# Mutating a nanobody against a Mucilaginibacter VOC domain-containing protein

Target, a VOC domain-containing protein from Mucilaginibacter: MKIKHVTVFVSDMEEAVGFFTEKLGFSTPETIPIDKYNEVPIRINNADQYLNLVMDENKDGFKSRIILSTDDCLKDYHQLKTQGIDFKGQPQYLSSGLYAEFCDNYGNEYVLLEERDYTEV

Starting nanobody: QVQLQESGGGSVQAGGSLTLSCAASGYTSSLKNYGWFRQAPGKENEGVAAILTVGSIKTYADSVKGRFTISRDNAKDTVYLRMNSLKPEDTAIYYCASGRSYSRSFDDFDYWGQGTQVTVSS

This is the structural model for those sequences.
């Protein structure tokens, strides 16, 4: 098993697509099969995994917490901050690694996580 | 109120090309998708291609994949259907459609144009 996509509820689709593509550097697929879903797929970098953006017109959709693995949390933090991402605080060290958190305009939470390598000699 | 007007139809030999245009006017800020449909003599209306106004995400019917290309000009509220390698089976009245949802299905369109004839001769 592997994750095909994760649903993300949004209340403004054009703003949301801009957030993911222009600020986070993700992309939309160019062509997809005919389907009946009112969903906008966002490809996470070069991965075969997607966020499926769904309109939350009644604002009663769940809020997602998404962990984004990164090789360099400090680099990504500064780069995203330059793009206008409002992080909850500076990157912090935890037992799991270096992390930084931010939200979108719809209440979904995102974590940049640079995992620590605990391999002992 | 939204009005859609097709243009660019006509007659062409098999293997030829045509480009259809659809100009949208009125309250176009509400439009979230555009589509092209066709109805051949004695056949039901069928979806040909669709495009979302966000991300420019496109969908094609299997019968036209690789031959037809849908595209959109945001500045002019205009959508296009470039038709290459035309076959006699492509002969139909082609309709532009648009709707207020981000659907790529061929059953979620609110507004329709009057149609433009495309005829492909052997």
């Amino acid at each position: 098993m592997k994750i095909k996509h994760v649903t993300v509820f949004v209340s403004d689709m054009e703003e949301a697509v801009g957030f993911f593509t222009e600020k986070l550097g993700f992309s939309t697929p160019e062509t997809i099969p005919i389907d009946k879903y009112n969903e906008v797929p966002i490809r996470i970098n070069n991965a075969d995994q997607y966020l499926n953006l769904v309109m939350d017109e009644n604002k009663d959709g769940f809020k997602s917490r998404i962990i984004l693995s990164t090789d360099d949390c400090l680099k990504d933090y500064h780069q995203l901050k330059t793009q206008g991402i409002d992080f909850k605080g500076q990157p912090q060290y935890l037992s799991s690694g270096l992390y930084a958190e931010f939200c979108d305009n719809y209440g979904n939470e995102y974590v940049l996580l640079e995992e620590r390598d605990y391999t002992e000699v | 109120q939204v009005q859609l007007q097709e243009s660019g139809g006509g007659s062409v030999q098999a293997g030829g090309s045509l480009t259809l245009s659809c100009a949208a006017s009125g309250y176009t800020s509400s439009l979230k998708n555009y589509g092209w449909f066709r109805q051949a003599p004695g056949k039901e209306n069928e979806g040909v291609a669709a495009i979302l106004t966000v991300g420019s995400i496109k969908t094609y019917a299997d019968s036209v994949k690789g031959r037809f290309t849908i595209s959109r000009d945001n500045a002019k509220d205009t959508v296009y259907l470039r038709m290459n390698s035309l076959k006699p089976e492509d002969t139909a009245i082609y309709y532009c459609a648009s709707g207020r949802s981000y659907s790529r299905s061929f059953d979620d369109f609110d507004y329709w144009g009057q149609g433009t004839q495309v005829t492909v001769s052997s």

The site centred on a target loop running from Thr28 to Glu39, together with the strand residues Val40 and Pro41 and a helical patch of Met13, Glu14 and Val17. The nanobody met it mainly through CDR2 and CDR3. Numbering is sequential along each chain, not by an antibody scheme.

All structures and outcomes here are model predictions, untested by experiment. Each step mutated the nanobody and was compared with the parent, the best design up to that point.

## Step 1: Tyr102 and Ser103

With isoleucine in place of Tyr102 and phenylalanine in place of Ser103, the modelled interface deteriorated. Tyr102 had packed against target Met13 and Met55, while Ser103 only grazed target Tyr37 and Asn38. The variant had no reliable pose. Losing the tyrosine ring or crowding the loop could each have been responsible.

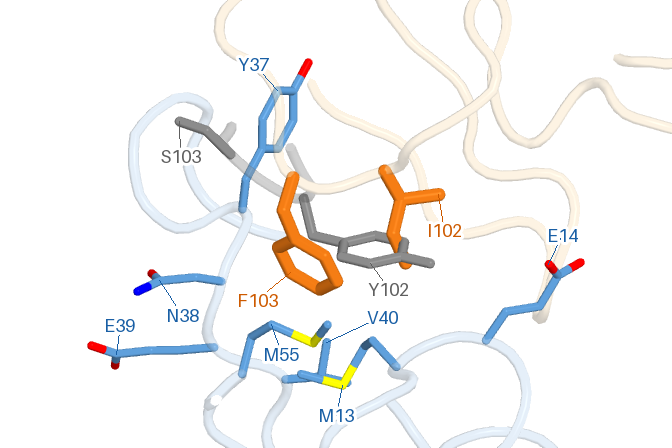
Ile102 and Phe103 near target Met13, Tyr37, Asn38 and Met55, with old side chains gray, new ones orange and target residues blue. Throughout, dashed lines are the polar contacts of just the one model drawn; the text follows the consensus of the predictions, so the two can differ.

## Step 2: Ile57 and Asp108

Valine in place of Ile57, with asparagine in place of Asp108, decreased predicted affinity. Ile57 had rested on target Thr28, Ile32 and Pro41, whereas Asp108 had no stable contact. The shorter valine may have underfilled that patch, but the docking became uncertain and the two mutations were not separated.

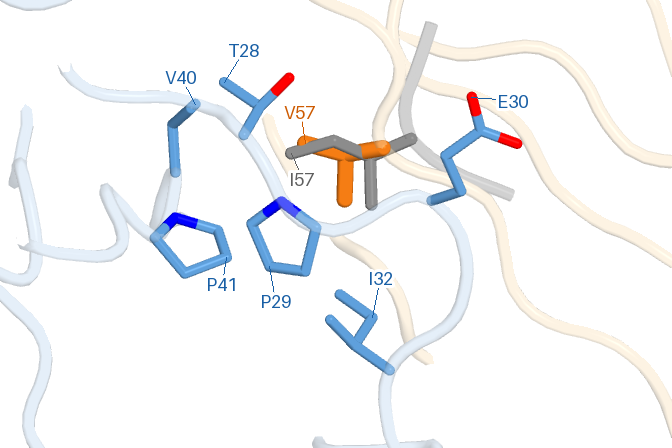
Valine in place of Ile57, beside target Thr28, Ile32 and Pro41.

## Step 3: Ser103 and Arg104

The modelled interface deteriorated with arginine in place of Ser103 and lysine in place of Arg104. Arg104 had packed on target Ile32, formed a salt bridge with Asp35 and hydrogen-bonded to the Glu39 backbone. Lysine keeps the charge with different geometry, and a second long cation next door may have fitted poorly. No convincing pose emerged to distinguish these explanations.

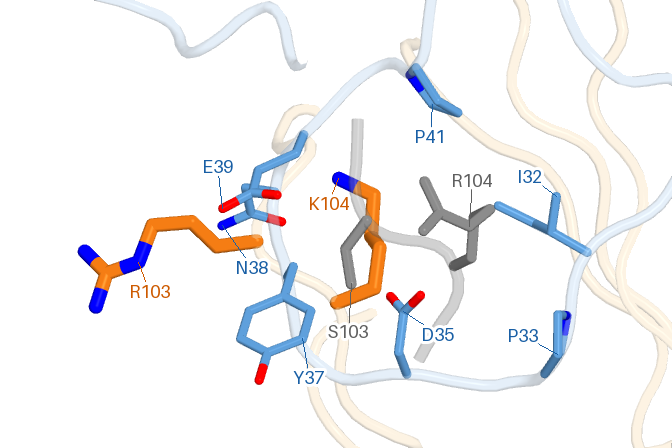
Arg103 and Lys104 overlaid on the parent's pose, near target Ile32, Asp35 and Glu39.

## Step 4: Val54

Glycine in place of Val54 sharply decreased predicted affinity. The valine had packed against target Glu14, Val17 and Val40, spanning helix and strand. Glycine removes that hydrophobic bridge and loosens the backbone, which probably explains why the model could no longer place the nanobody reliably.

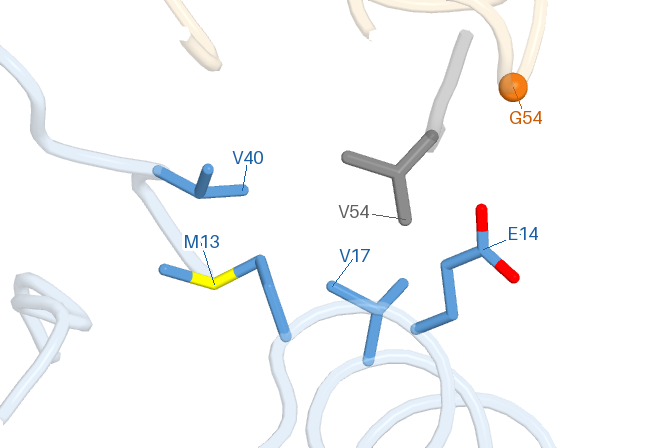
Gly54 overlaid on the parent's pose, facing target Glu14, Val17 and Val40.

## Step 5: Leu31

Phenylalanine in place of Leu31 improved the modelled interface, and this variant became the parent. Neither side chain at this CDR1 position touched the target consistently, so the contacts do not explain the gain.

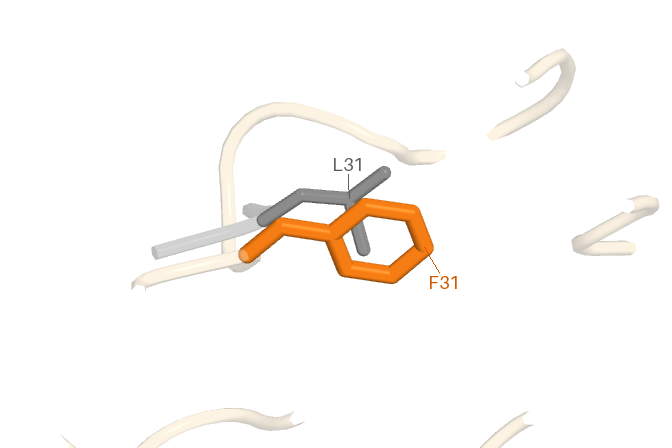
Phenylalanine in place of Leu31, with no target residue close enough to draw.

## Step 6: Ile57 and Ser101

Predicted affinity fell steeply with leucine in place of Ile57 and alanine in place of Ser101. Ser101 had merely brushed target Asn38, so suspicion fell on position 57, where leucine's different branching might have fitted target Thr28, Ile32 and Pro41 less well. With two mutations and no dependable pose, that remained an inference.

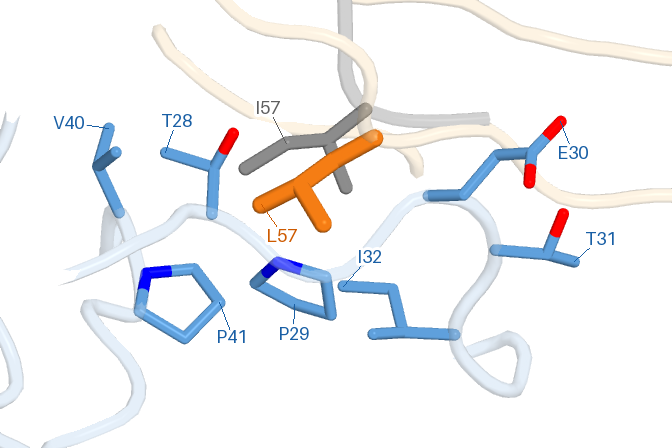
Leu57 overlaid on the parent's pose, near target Thr28, Ile32 and Pro41.

## Step 7: Ile57

With glutamine in place of Ile57, the modelled interface deteriorated severely and the binding mode became uncertain. This time the position was isolated. A flexible polar amide was presumably a poor substitute for isoleucine against the nonpolar surfaces of target Ile32 and Pro41.

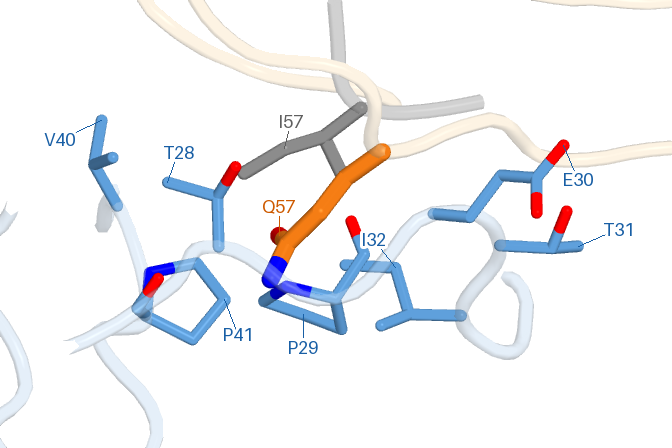
Gln57 overlaid on the parent's pose, beside target Thr28, Ile32 and Pro41.

## Step 8: Gly55 and Arg104

Alanine in place of Gly55, with leucine in place of Arg104, greatly increased predicted affinity, and both were carried forward. Gly55 had made a backbone hydrogen bond to target Thr28, and alanine packed against that residue instead. Leu104 kept the packing on target Ile32 but gave up the Asp35 salt bridge and the Glu39 hydrogen bond.

Elsewhere, nanobody Thr59 gained a hydrogen bond to the target Ile34 backbone, while Tyr102 and Ser105 lost backbone bonds to target Asn38 and Asp35, respectively. The salt bridge was evidently dispensable here, perhaps because exposed ion pairs barely repay their desolvation. Neither mutation could be credited alone.

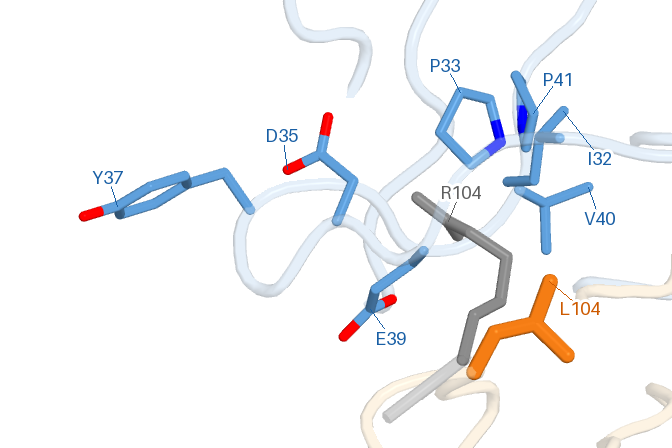
Leucine in place of Arg104, near target Ile32, Asp35, Glu39 and Pro41.

## Step 9: Leu52 and Tyr102

Tryptophan in place of Leu52 and asparagine in place of Tyr102 brought a large decrease in predicted affinity. Leu52 had lightly touched target Glu39 and Val40, and Tyr102 had covered target Met13, Val40 and Met55. The indole may have been too bulky, or asparagine too small and polar; the pose was too doubtful to tell.

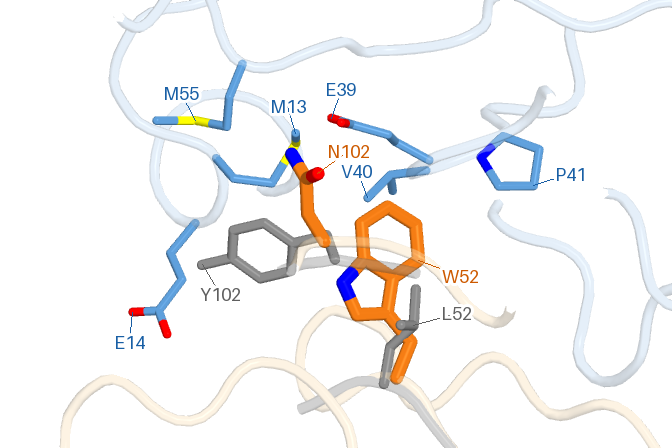
Trp52 and Asn102 overlaid on the parent's pose, near target Met13, Glu39, Val40 and Met55.

## Step 10: Ile57 and Ser105

The modelled interface deteriorated badly with asparagine in place of both Ile57 and Ser105. No trustworthy pose remained. As with glutamine, an amide at 57 probably suited the target's Ile32 and Pro41 poorly, although disturbing Ser105, which had packed on target Lys36, could also have contributed.

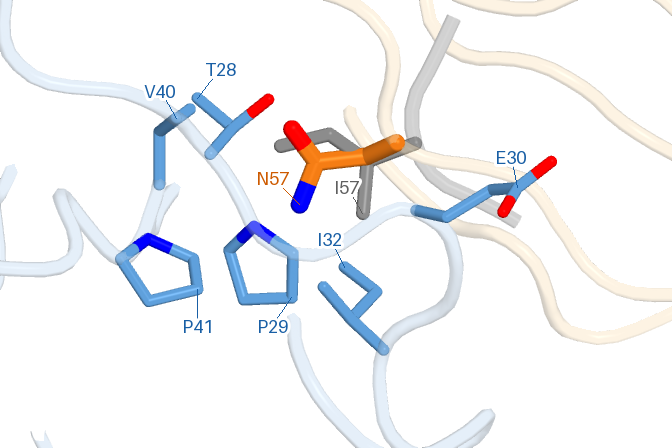
Asparagine in place of Ile57, beside target Thr28, Ile32 and Pro41.

## Step 11: Tyr102 and Phe106

With arginine in place of Tyr102 and tyrosine in place of Phe106, predicted affinity decreased greatly. Arginine brought charge to a position that had faced target Met13, Val40 and Met55, and tyrosine added a hydroxyl to the ring that had packed on target Ile34. Either could have upset nonpolar packing, and the complex was not modelled convincingly.

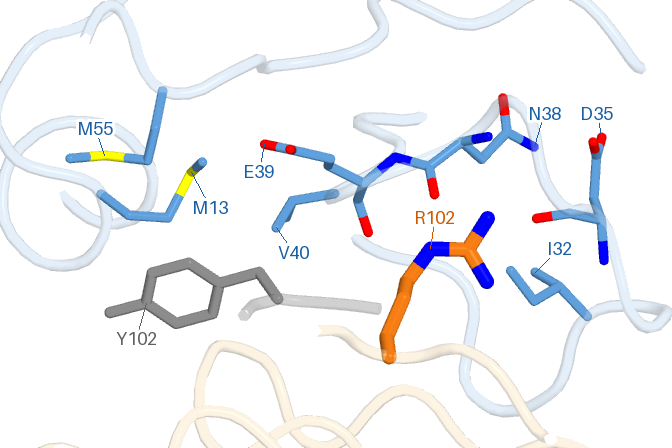
Arg102 overlaid on the parent's pose, near target Met13, Val40 and Met55.

## Step 12: Ala55 and Thr59

Leucine in place of Ala55, with tryptophan in place of Thr59, caused a major deterioration of the modelled interface. Ala55 had sat against target Thr28, while Thr59 had packed on target Ile34 and hydrogen-bonded to the Ile32 and Ile34 backbone. Both replacements were much larger, so crowding was plausible, though no reliable pose showed it.

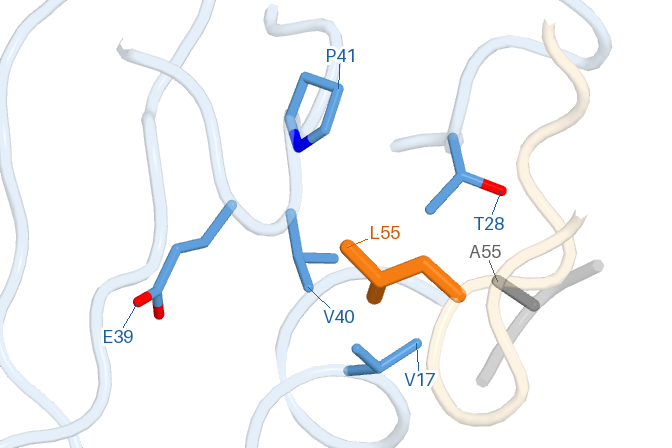
Leu55 overlaid on the parent's pose, near target Val17, Thr28 and Pro41.

## Step 13: Asn33

Predicted affinity decreased with glycine in place of Asn33. Neither residue made a lasting target contact, but nanobody Tyr102 lost its packing on target Val40. The CDR1 asparagine may have helped support CDR3 indirectly.

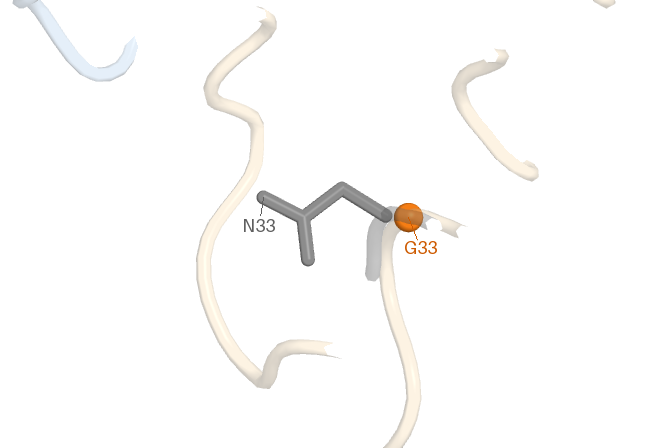
Glycine in place of Asn33, with no target residue within drawing range.

## Step 14: Tyr102 and Ser105

Arginine in place of Tyr102 and glycine in place of Ser105 made the modelled interface deteriorate markedly. The pose shifted: Arg102 packed on target Asp12 and made a backbone hydrogen bond with Met13, while Gly105 left target Lys36 and only skimmed Tyr37.

Nanobody Lys32 gained a salt bridge to target Asp12, and both Lys32 and Leu52 packed on target Glu14. However, CDR2 lost the packing of Val54, Ala55 and Ile57 on target Val40, Thr28 and Pro41, respectively. The new contacts with acidic residues apparently did not compensate.

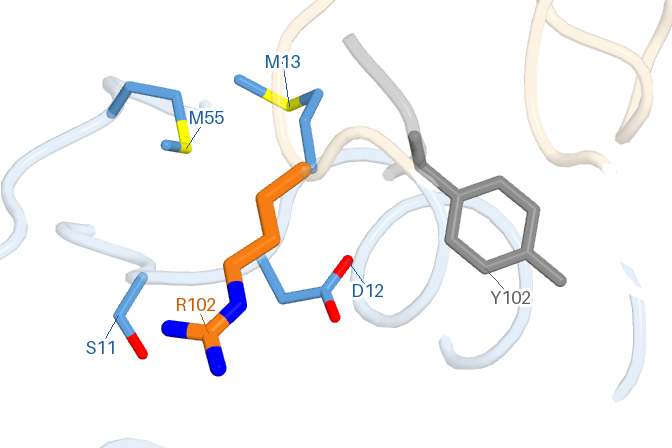
Arginine in place of Tyr102 near target Asp12, Met13 and Met55, with the parent overlaid on the new pose.

## Step 15: Gly99

With isoleucine in place of Gly99, predicted affinity decreased. This CDR3 position had no persistent target contact before or after, so the contacts offered no explanation.

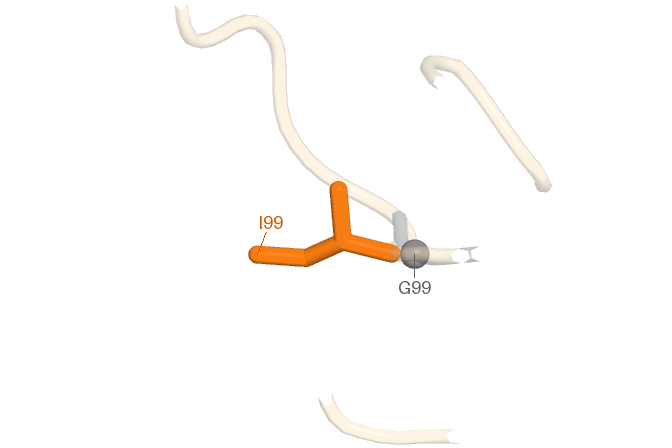
Isoleucine in place of Gly99, with no target residue near enough to show.

## Step 16: Gly99 and Ser101

Isoleucine in place of Gly99, now with arginine in place of Ser101, improved the modelled interface, and both were kept. Neither position contacted the target steadily. However, Leu104 gained backbone-to-backbone hydrogen bonds with target Asp35 and Asn38. Thr59 traded its hydrogen bonds for packing on target Ile32, which Ile57 no longer packed against.

Since Ile99 alone had been unfavorable, Arg101 made the difference in this background, possibly by reshaping CDR3. It was never tried without Ile99.

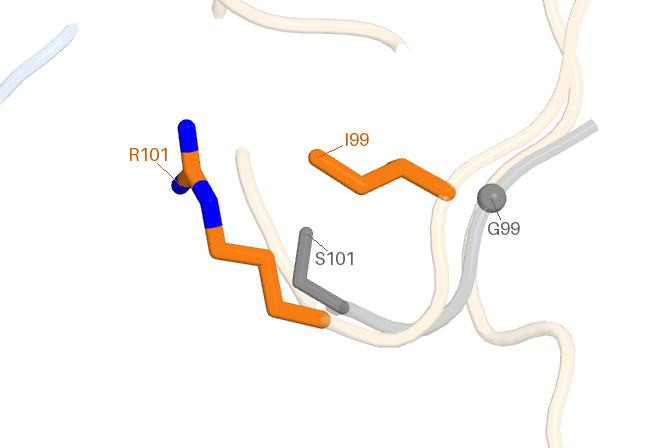
Ile99 and Arg101 in place of glycine and serine, with no target residue close enough to draw.

## The final design

The best design came from step 16 and carried Phe31, Ala55, Ile99, Arg101 and Leu104. Its interface was modelled confidently, and its predicted affinity was far above that of the start.

Final nanobody: QVQLQESGGGSVQAGGSLTLSCAASGYTSSFKNYGWFRQAPGKENEGVAAILTVASIKTYADSVKGRFTISRDNAKDTVYLRMNSLKPEDTAIYYCASIRRYSLSFDDFDYWGQGTQVTVSS

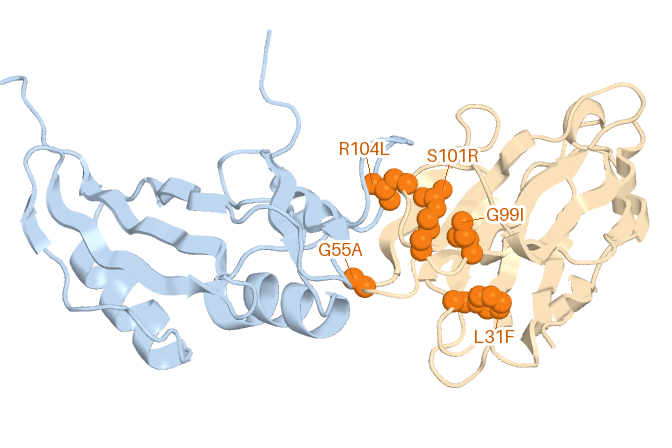
The final complex, with the target pale blue, the nanobody pale orange and the mutated side chains as orange spheres.

## What this target wants

The predictions favor hydrophobic packing alongside backbone pairing with the target loop. In CDR2, that means valine at 54 against target Met13, Glu14, Val17 and Val40, a small residue at 55 against Thr28, and isoleucine at 57 against Thr28, Pro29 and Pro41. Nanobody Lys58 supplied backbone hydrogen bonds to target Glu30 and Ile32, Thr59 packed on target Ile32 and Ile34, and framework Tyr60 met target Thr31.

In CDR3, the models favor tyrosine at 102 over target Met13, Glu39 and Val40, and leucine at 104 on Ile32, Asn38 and Pro41. Ser105 and Phe106 completed the contact at target Lys36 and Ile34. Support for these choices came only from paired mutations. Positions off the interface, including 31, 33, 99 and 101, also mattered.

The clearest things to avoid are glycine at 54 and glutamine at 57. Paired mutations also argue against other replacements at 57 and 102, and against added bulk at 52, 55 or 59. Although the site is acidic, the predictions gave no reason to sacrifice packing for a salt bridge.